The nanobody covered a patch of S-adenosylmethionine decarboxylase proenzyme from Bacillales where the exposed face of a helix lies beside a β-strand and the end of the chain. All structures and binding outcomes described here came from computation rather than experiment.

Target sequence: MMEEYSTFGRHCAVDAWGIDFELINDAEFLKSRMVEAAEKSGAHVLSVQYKQFEPQGATVLVLLSESHLSIHTYPEKGFAALDCYTCGDTVDPEVAINYLLGILKPETAYPKLLKRGEGPIEIIR

Starting nanobody sequence: QLQLQESGPGLVKPSETLSLTCTVSGGSSSLLLLYWGWIRQPPGKGLEWIGHIFVGQDPIYNPSLENRVTISVDTSKNQFSLKLSSVTAADTAVYYCARSLSIDRRRFLENFDYRGQGTLVTVSS

Here is the predicted structure of the unmutated complex.
Amino acid sequence: MMEEYSTFGRHCAVDAWGIDFELINDAEFLKSRMVEAAEKSGAHVLSVQYKQFEPQGATVLVLLSESHLSIHTYPEKGFAALDCYTCGDTVDPEVAINYLLGILKPETAYPKLLKRGEGPIEIIR
Amino acid sequence: QLQLQESGPGLVKPSETLSLTCTVSGGSSSLLLLYWGWIRQPPGKGLEWIGHIFVGQDPIYNPSLENRVTISVDTSKNQFSLKLSSVTAADTAVYYCARSLSIDRRRFLENFDYRGQGTLVTVSS
């Protein structure tokens, strides 16, 4: 399927709780795992920005040809907010997020999947 | 509407292998991002957690059963399965497949948000 000029995209957002402090307070570790996740999903990584905050916390933003993958962490609360947005229908944003959740092993996770770019934003799941 | 449906033989002879499949369907069904598990209820007794799996990771099993249990996933069919070997009359129970947002083993039975209707498996010679 090919649609020139399509604005269709899928956006997966996840709030994840109960994650080990050390895993989500390590921006270098997260950056490496985020690049792996994007590649496992078939996405193409263009660049990465990341920050290790003081006294704790990290943000990683991965720019993809297909849009982005990001994480924001609150290690003191065991919490990470993840999202992956991919344009078109060739890269499934849930694949990268699933890979990361398998590594982070949260006690609970609350995902939402959105369809975008074809009228009102629709919650798929 | 998300639906979980157990299937498999309802009668199993002692020493043989109990084999069940859970088919996940409806709505925006997908096995990614969530925990999928098996629980059972012997006649007149409470629920017992058997094990669960996160796609892409090794299953986690109830230690009392781990030598006899295998849980596997077929993402292409949106199915996951249970095999319990060397069954005895003590394995007679109603078996349920379930979905959970949480991996807390001691609280798995309190935290699943969907389960199937259940299927009775009787172990009898």

Residues were numbered sequentially along each chain, not by an antibody scheme. In the starting model, binder L32 and L33 of CDR1 and F54 of CDR2 gathered around N98 of the target helix. Binder Q57 reached target G102 and K105 on one side, and binder S28 met the target's terminal R125 on the other. Each mutant was compared with the template, meaning the best design so far, beginning with this one.

The F54L mutant, altered in CDR2, was inferior to the template by the score. The phenylalanine had rested against N98 and L101 of the target helix, whereas leucine kept only the L101 contact. Both side chains are hydrophobic, so the difference probably lay in the reach and flat face of the ring.

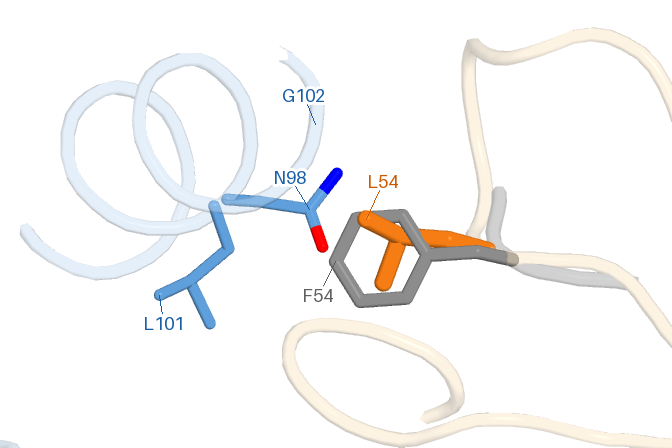
Binder F54L beside target N98, L101 and G102, with the old side chain gray, the new one orange and target residues blue. These views use one predicted model apiece and draw its polar contacts as dashes; a bond that most other predictions lack is treated as absent in the text.

Combining L32S in CDR1 with Q57Y in CDR2 gave a mutant that greatly underperformed in silico. Binder L32 had covered target E94, V95 and N98, while Q57 had touched target G102 and hydrogen-bonded to K105. The mutant could not be placed reliably on the target. Serine offered less nonpolar surface and tyrosine was bulkier than glutamine, but their effects could not be separated.

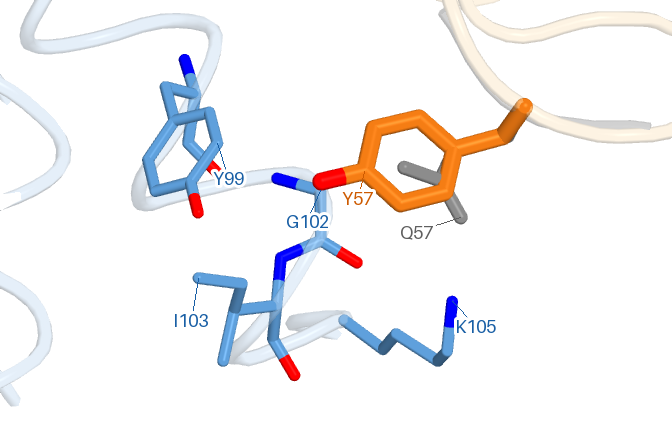
Binder Q57Y near target G102 and K105, with the mutant laid onto the template's pose.

S30M, in CDR1, underperformed the template in silico. The serine had only grazed target E94 and R125, and methionine merely brushed R125. A longer, nonpolar side chain thus found no real packing at this charged rim, although such faint contacts did not explain the decline.

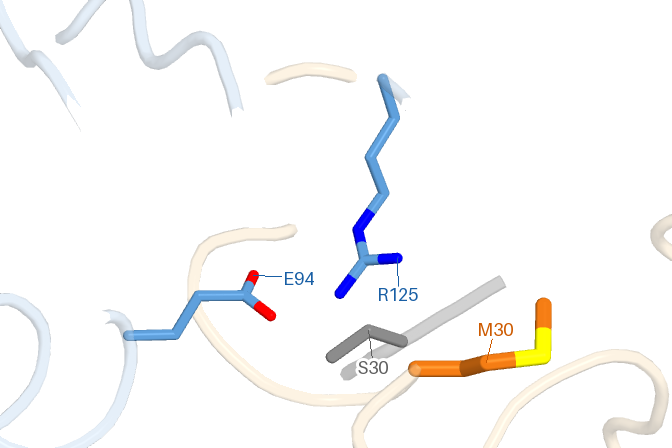
Binder S30M with target E94 and R125.

The double mutant L33H, Q57Y was far inferior by the score. Binder L33 had nestled among target E94, I97, N98 and P111, where helix meets strand, with its backbone hydrogen-bonded to N98. No dependable binding arrangement emerged for the mutant. A polar imidazole may have suited that recess poorly, but the accompanying replacement of binder Q57 could also have been responsible.

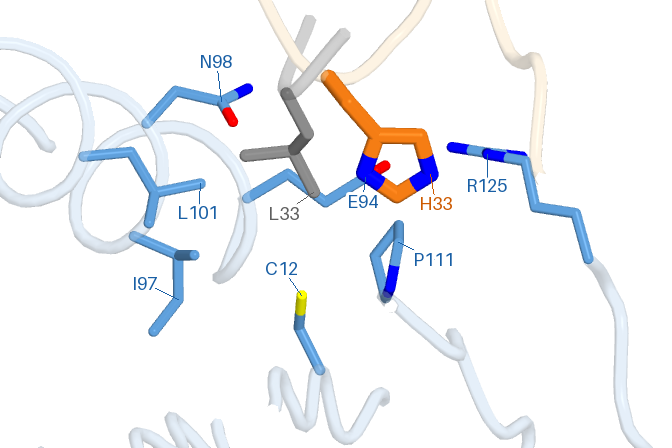
Binder L33H among target E94, I97, N98 and P111.

On its own, L33N underperformed by a wide margin in silico. The leucine's fit against target I97 and P111 gave way to a complex too uncertain to interpret. Asparagine is close to leucine in size and branching but ends in a polar amide, so this comparison suggested that the site required hydrophobic character as well as shape.

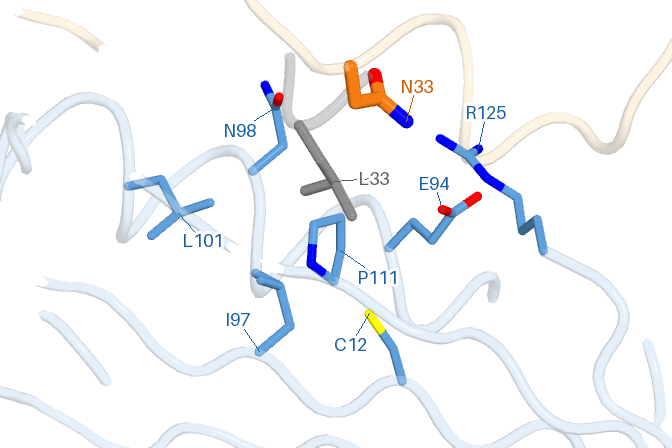
Binder L33N, laid onto the template's pose, among target E94, I97, N98 and P111.

At the neighbouring position, L32R proved far inferior by the score. Leucine had lain across target E94, V95 and N98, and with arginine the nanobody had no well-defined position. The acidic target residues D92 and E94 might seem to invite a positive charge, but any attraction apparently failed to replace compact nonpolar packing on the helix.

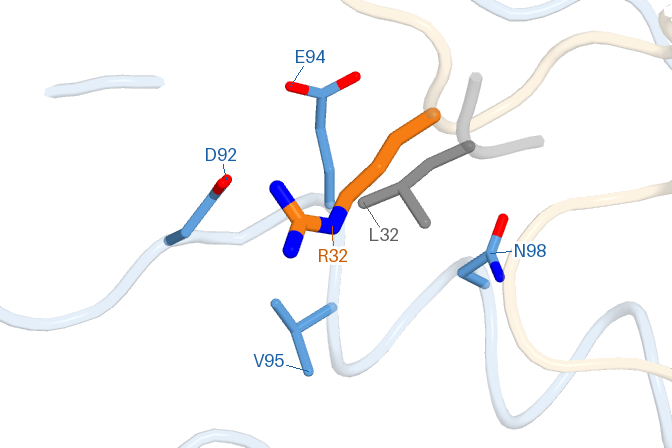
Binder L32R beside target D92, E94, V95 and N98.

The CDR1 mutation S28M was about level with the template by the score. Serine had leaned on target R125, whereas methionine lay against I124 and made a backbone hydrogen bond to R125. Binder S30 also gained a hydrogen bond to target E94, and binder I103 met target K105 and E107. These added contacts brought no clear advantage, and the mutation was not kept.

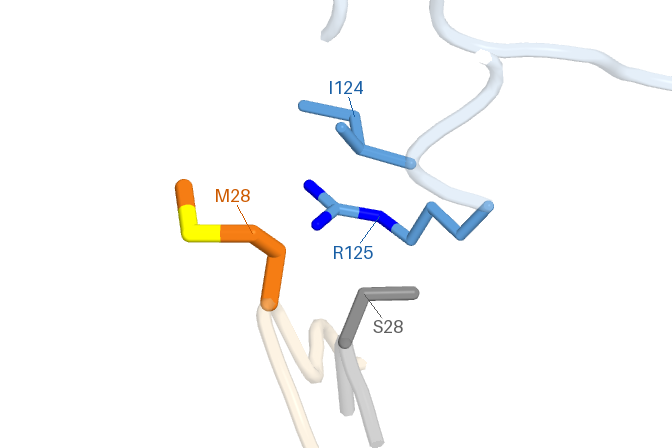
Binder S28M next to target I124 and R125.

L33R greatly underperformed the template in silico. Where leucine had filled the space between the target helix and P111, arginine left the complex without a trustworthy geometry. A long, charged side chain is costly to bury, and together with L33N the result pointed to a need for a nonpolar residue here.

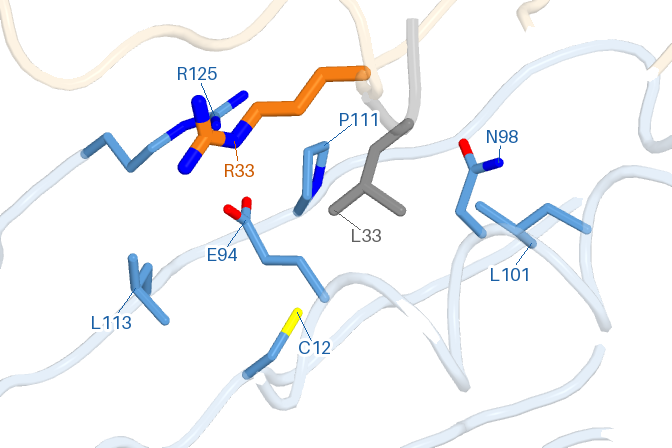
Binder L33R near target E94, N98 and P111, with the mutant superimposed on the template's pose.

The L32K mutant was far inferior by the score. No reliable model replaced the one in which leucine had covered target E94, V95 and N98. Lysine has a hydrocarbon stem, but it is flexible and ends in a charge. With both lysine and arginine faring badly, the branched, nonpolar tip of leucine seemed the better partner for target V95.

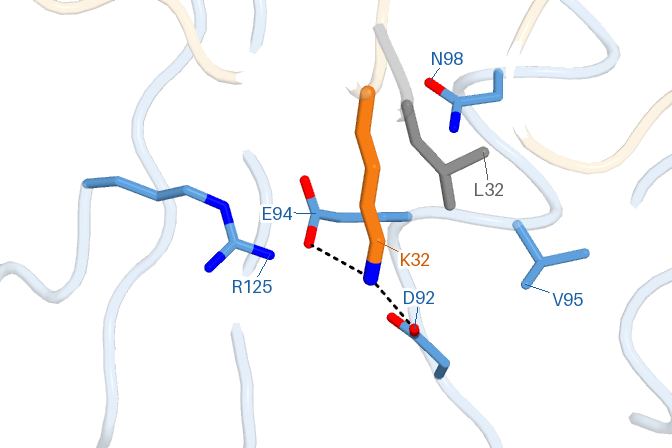
Binder L32K with target D92, E94, V95, N98 and R125.

S102V, in CDR3, outperformed the template in silico. Serine had scarcely reached target T108, but valine settled against Y110 on the strand. Binder I103 gained a main-chain hydrogen bond with target A109 and contact with P111, while binder L101 met target R125. Valine is hydrophobic and its β-branched shape favors an extended backbone, so it may have helped CDR3 align with the target strand. This mutant became the template.

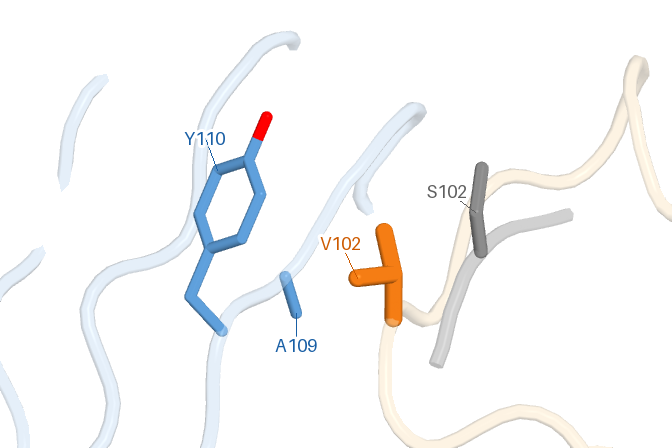
Binder S102V beside target A109 and Y110, with the old binder laid onto the new pose.

Together, S30W in CDR1 and V55A in CDR2 underperformed severely in silico. Binder S30 had made only glancing contact with target D92, E94 and R125, and the backbone of binder V55 had hydrogen-bonded to target N98. The mutant's placement was uncertain. Tryptophan may have crowded the polar rim, or alanine may have loosened CDR2, but neither mutation was tested alone.

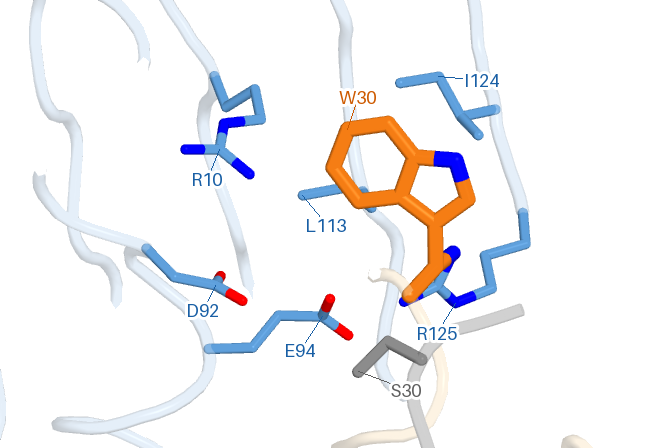
Binder S30W near target D92, E94 and R125.

Pairing F54Q in CDR2 with D104N in CDR3 made the design far inferior by the score. Glutamine only skimmed the helix where the ring had covered target N98 and L101, and asparagine did not maintain the aspartate's contact with target T108. Binder Q57 also lost its hydrogen bonds to target G102 and K105, and binder L101 left target R125. The disturbance therefore spread beyond both mutated sites, though the share due to each was unknown.

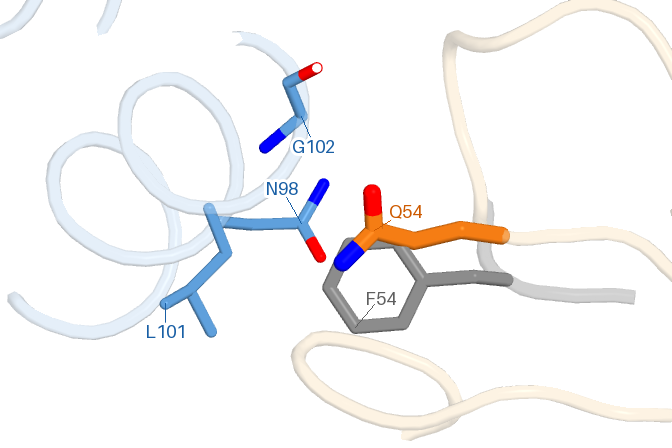
Binder F54Q, from the double mutant, with target N98, L101 and G102.

The mutant carrying S28D in CDR1 and F112I in CDR3 was superior by the score. In the template, binder S28 had only lightly touched target L113, I124 and R125. Aspartate sat against I124 and R125 and formed a salt bridge with the arginine. Binder S30 gained a hydrogen bond to target E94, although binder R99 now lay near the like charge of target R125. Neither residue at binder position 112 contacted the target consistently, which made the salt bridge a plausible explanation without isolating it. Both mutations entered the template.

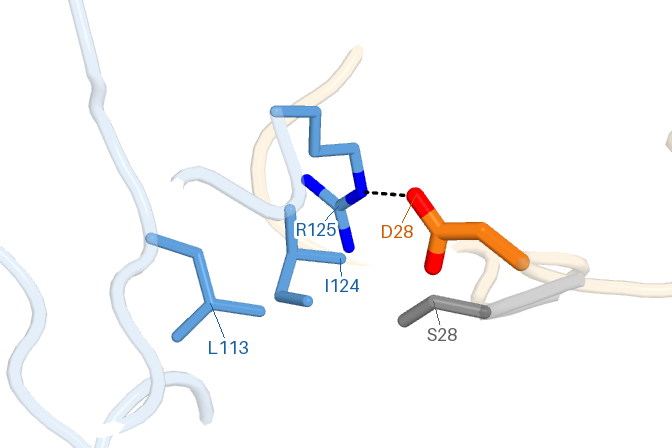
Binder S28D beside target L113, I124 and R125.

D104S, in CDR3, underperformed in silico. Aspartate had rested on target T108, while serine made only marginal contact with T108 and E107. Removing a negative charge near a target glutamate might have been expected to help, but the shorter side chain apparently gave up more in packing than it recovered.

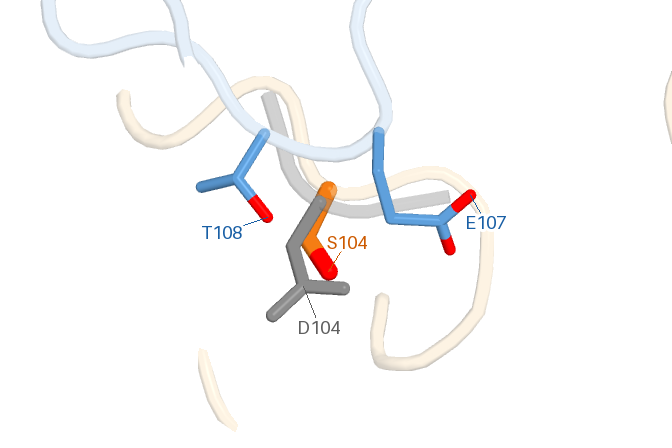
Binder D104S with target E107 and T108.

The adjacent CDR3 mutations R105L and R106H were jointly inferior by the score. Leucine at binder position 105 preserved both the main-chain hydrogen bond and the packing with target E107. Histidine at 106, shorter than arginine and mostly uncharged, lost the salt bridge to E107 and found no lasting contact. That loss was the likelier cause, though a contribution from R105L could not be excluded.

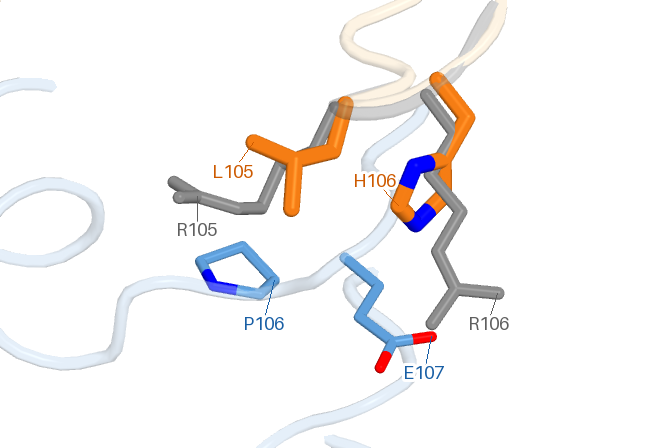
Binder R105L and R106H alongside target P106 and E107.

With F54V, the design underperformed heavily in silico. Valine hardly reached target N98 and lost the ring's contact with target L101. Elsewhere, binder S30 lost its hydrogen bond to target E94, binder L32 withdrew from target N98, and binder I103 from target P111. These changes in other loops suggested that the large ring helped seat the whole nanobody.

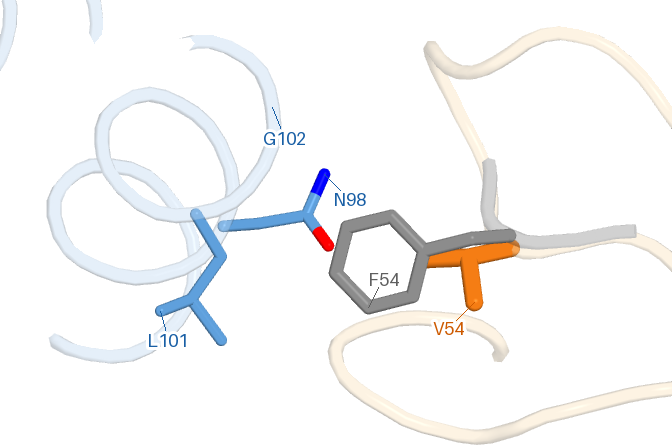
Binder F54V facing target N98, L101 and G102.

The CDR3 mutant I103L was superior to the template by the score. Leucine, like isoleucine, formed a main-chain hydrogen bond with target A109 and lay against A109 and P111. The contacts therefore did not explain the gain, although moving the branch away from the backbone may have eased the fit. The mutation was carried forward.

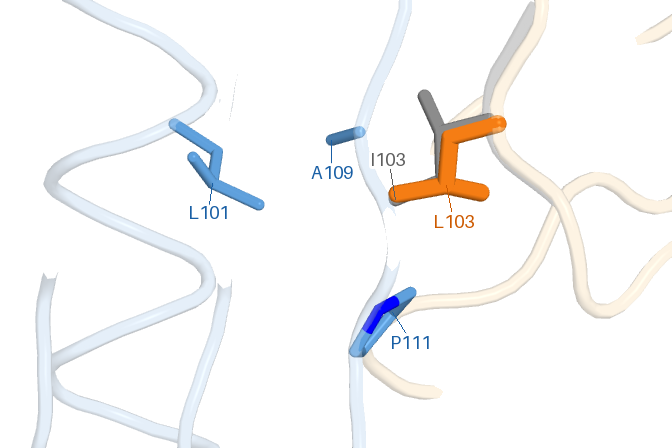
Binder I103L among target L101, A109 and P111.

F54Q, introduced alone, was inferior by the score. Glutamine hydrogen-bonded to target N98 but did not reproduce the ring's packing on N98 and L101. Binder S30 gained a hydrogen bond to target R125, while binder L32 lost its packing on target N98 and binder Q57 its bond to target K105. The new polar contacts seemed only a partial substitute for an aromatic surface, and the template was retained.

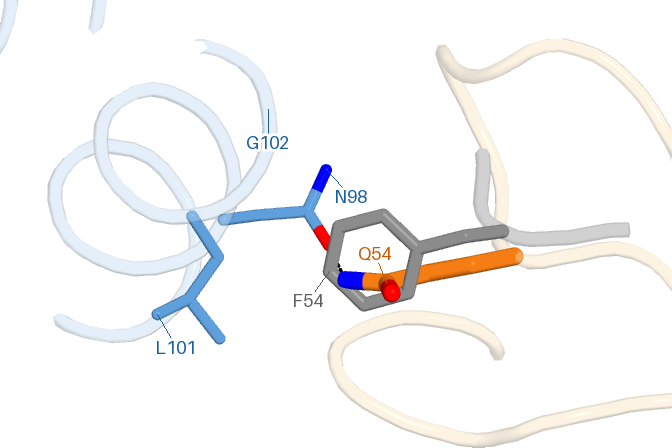
The single binder mutation F54Q with target N98, L101 and G102.

The best design overall carried S28D, S102V, I103L and F112I. It far outperformed the starting nanobody in silico, and its interface was predicted with confidence.

Final nanobody sequence: QLQLQESGPGLVKPSETLSLTCTVSGGDSSLLLLYWGWIRQPPGKGLEWIGHIFVGQDPIYNPSLENRVTISVDTSKNQFSLKLSSVTAADTAVYYCARSLVLDRRRFLENIDYRGQGTLVTVSS

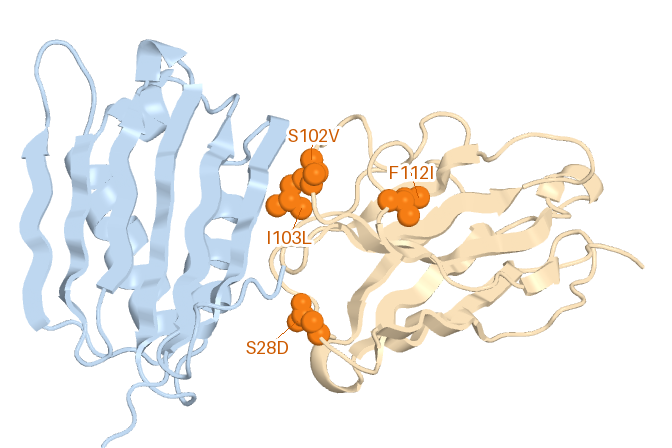
The whole final complex, with the target pale blue, the binder pale orange and side chains that differ from the start as orange spheres.

Against this target, the predictions favored a hydrophobic core on the helix around N98, supplied by leucines at binder positions 32 and 33 and phenylalanine at 54. Backbone hydrogen bonds from binder L33 and V55 to target N98 accompanied that packing. Along the strand, they favored valine at binder 102 against target Y110 and leucine at binder 103 against target A109 and P111, with the CDR3 main chain bonded to target A109 and E107.

Around this core, the preferred design was polar. Binder D28 and R106 formed salt bridges with target R125 and E107, respectively, although both assignments rested on double mutants. Binder S30 and Q57 hydrogen-bonded to target E94 and K105, and binder D104 covered target T108. The predictions disfavored positive charge at binder 32, polar or charged residues at 33, smaller nonaromatic residues at 54, a bulky nonpolar residue at 30 and shortening to serine at 104.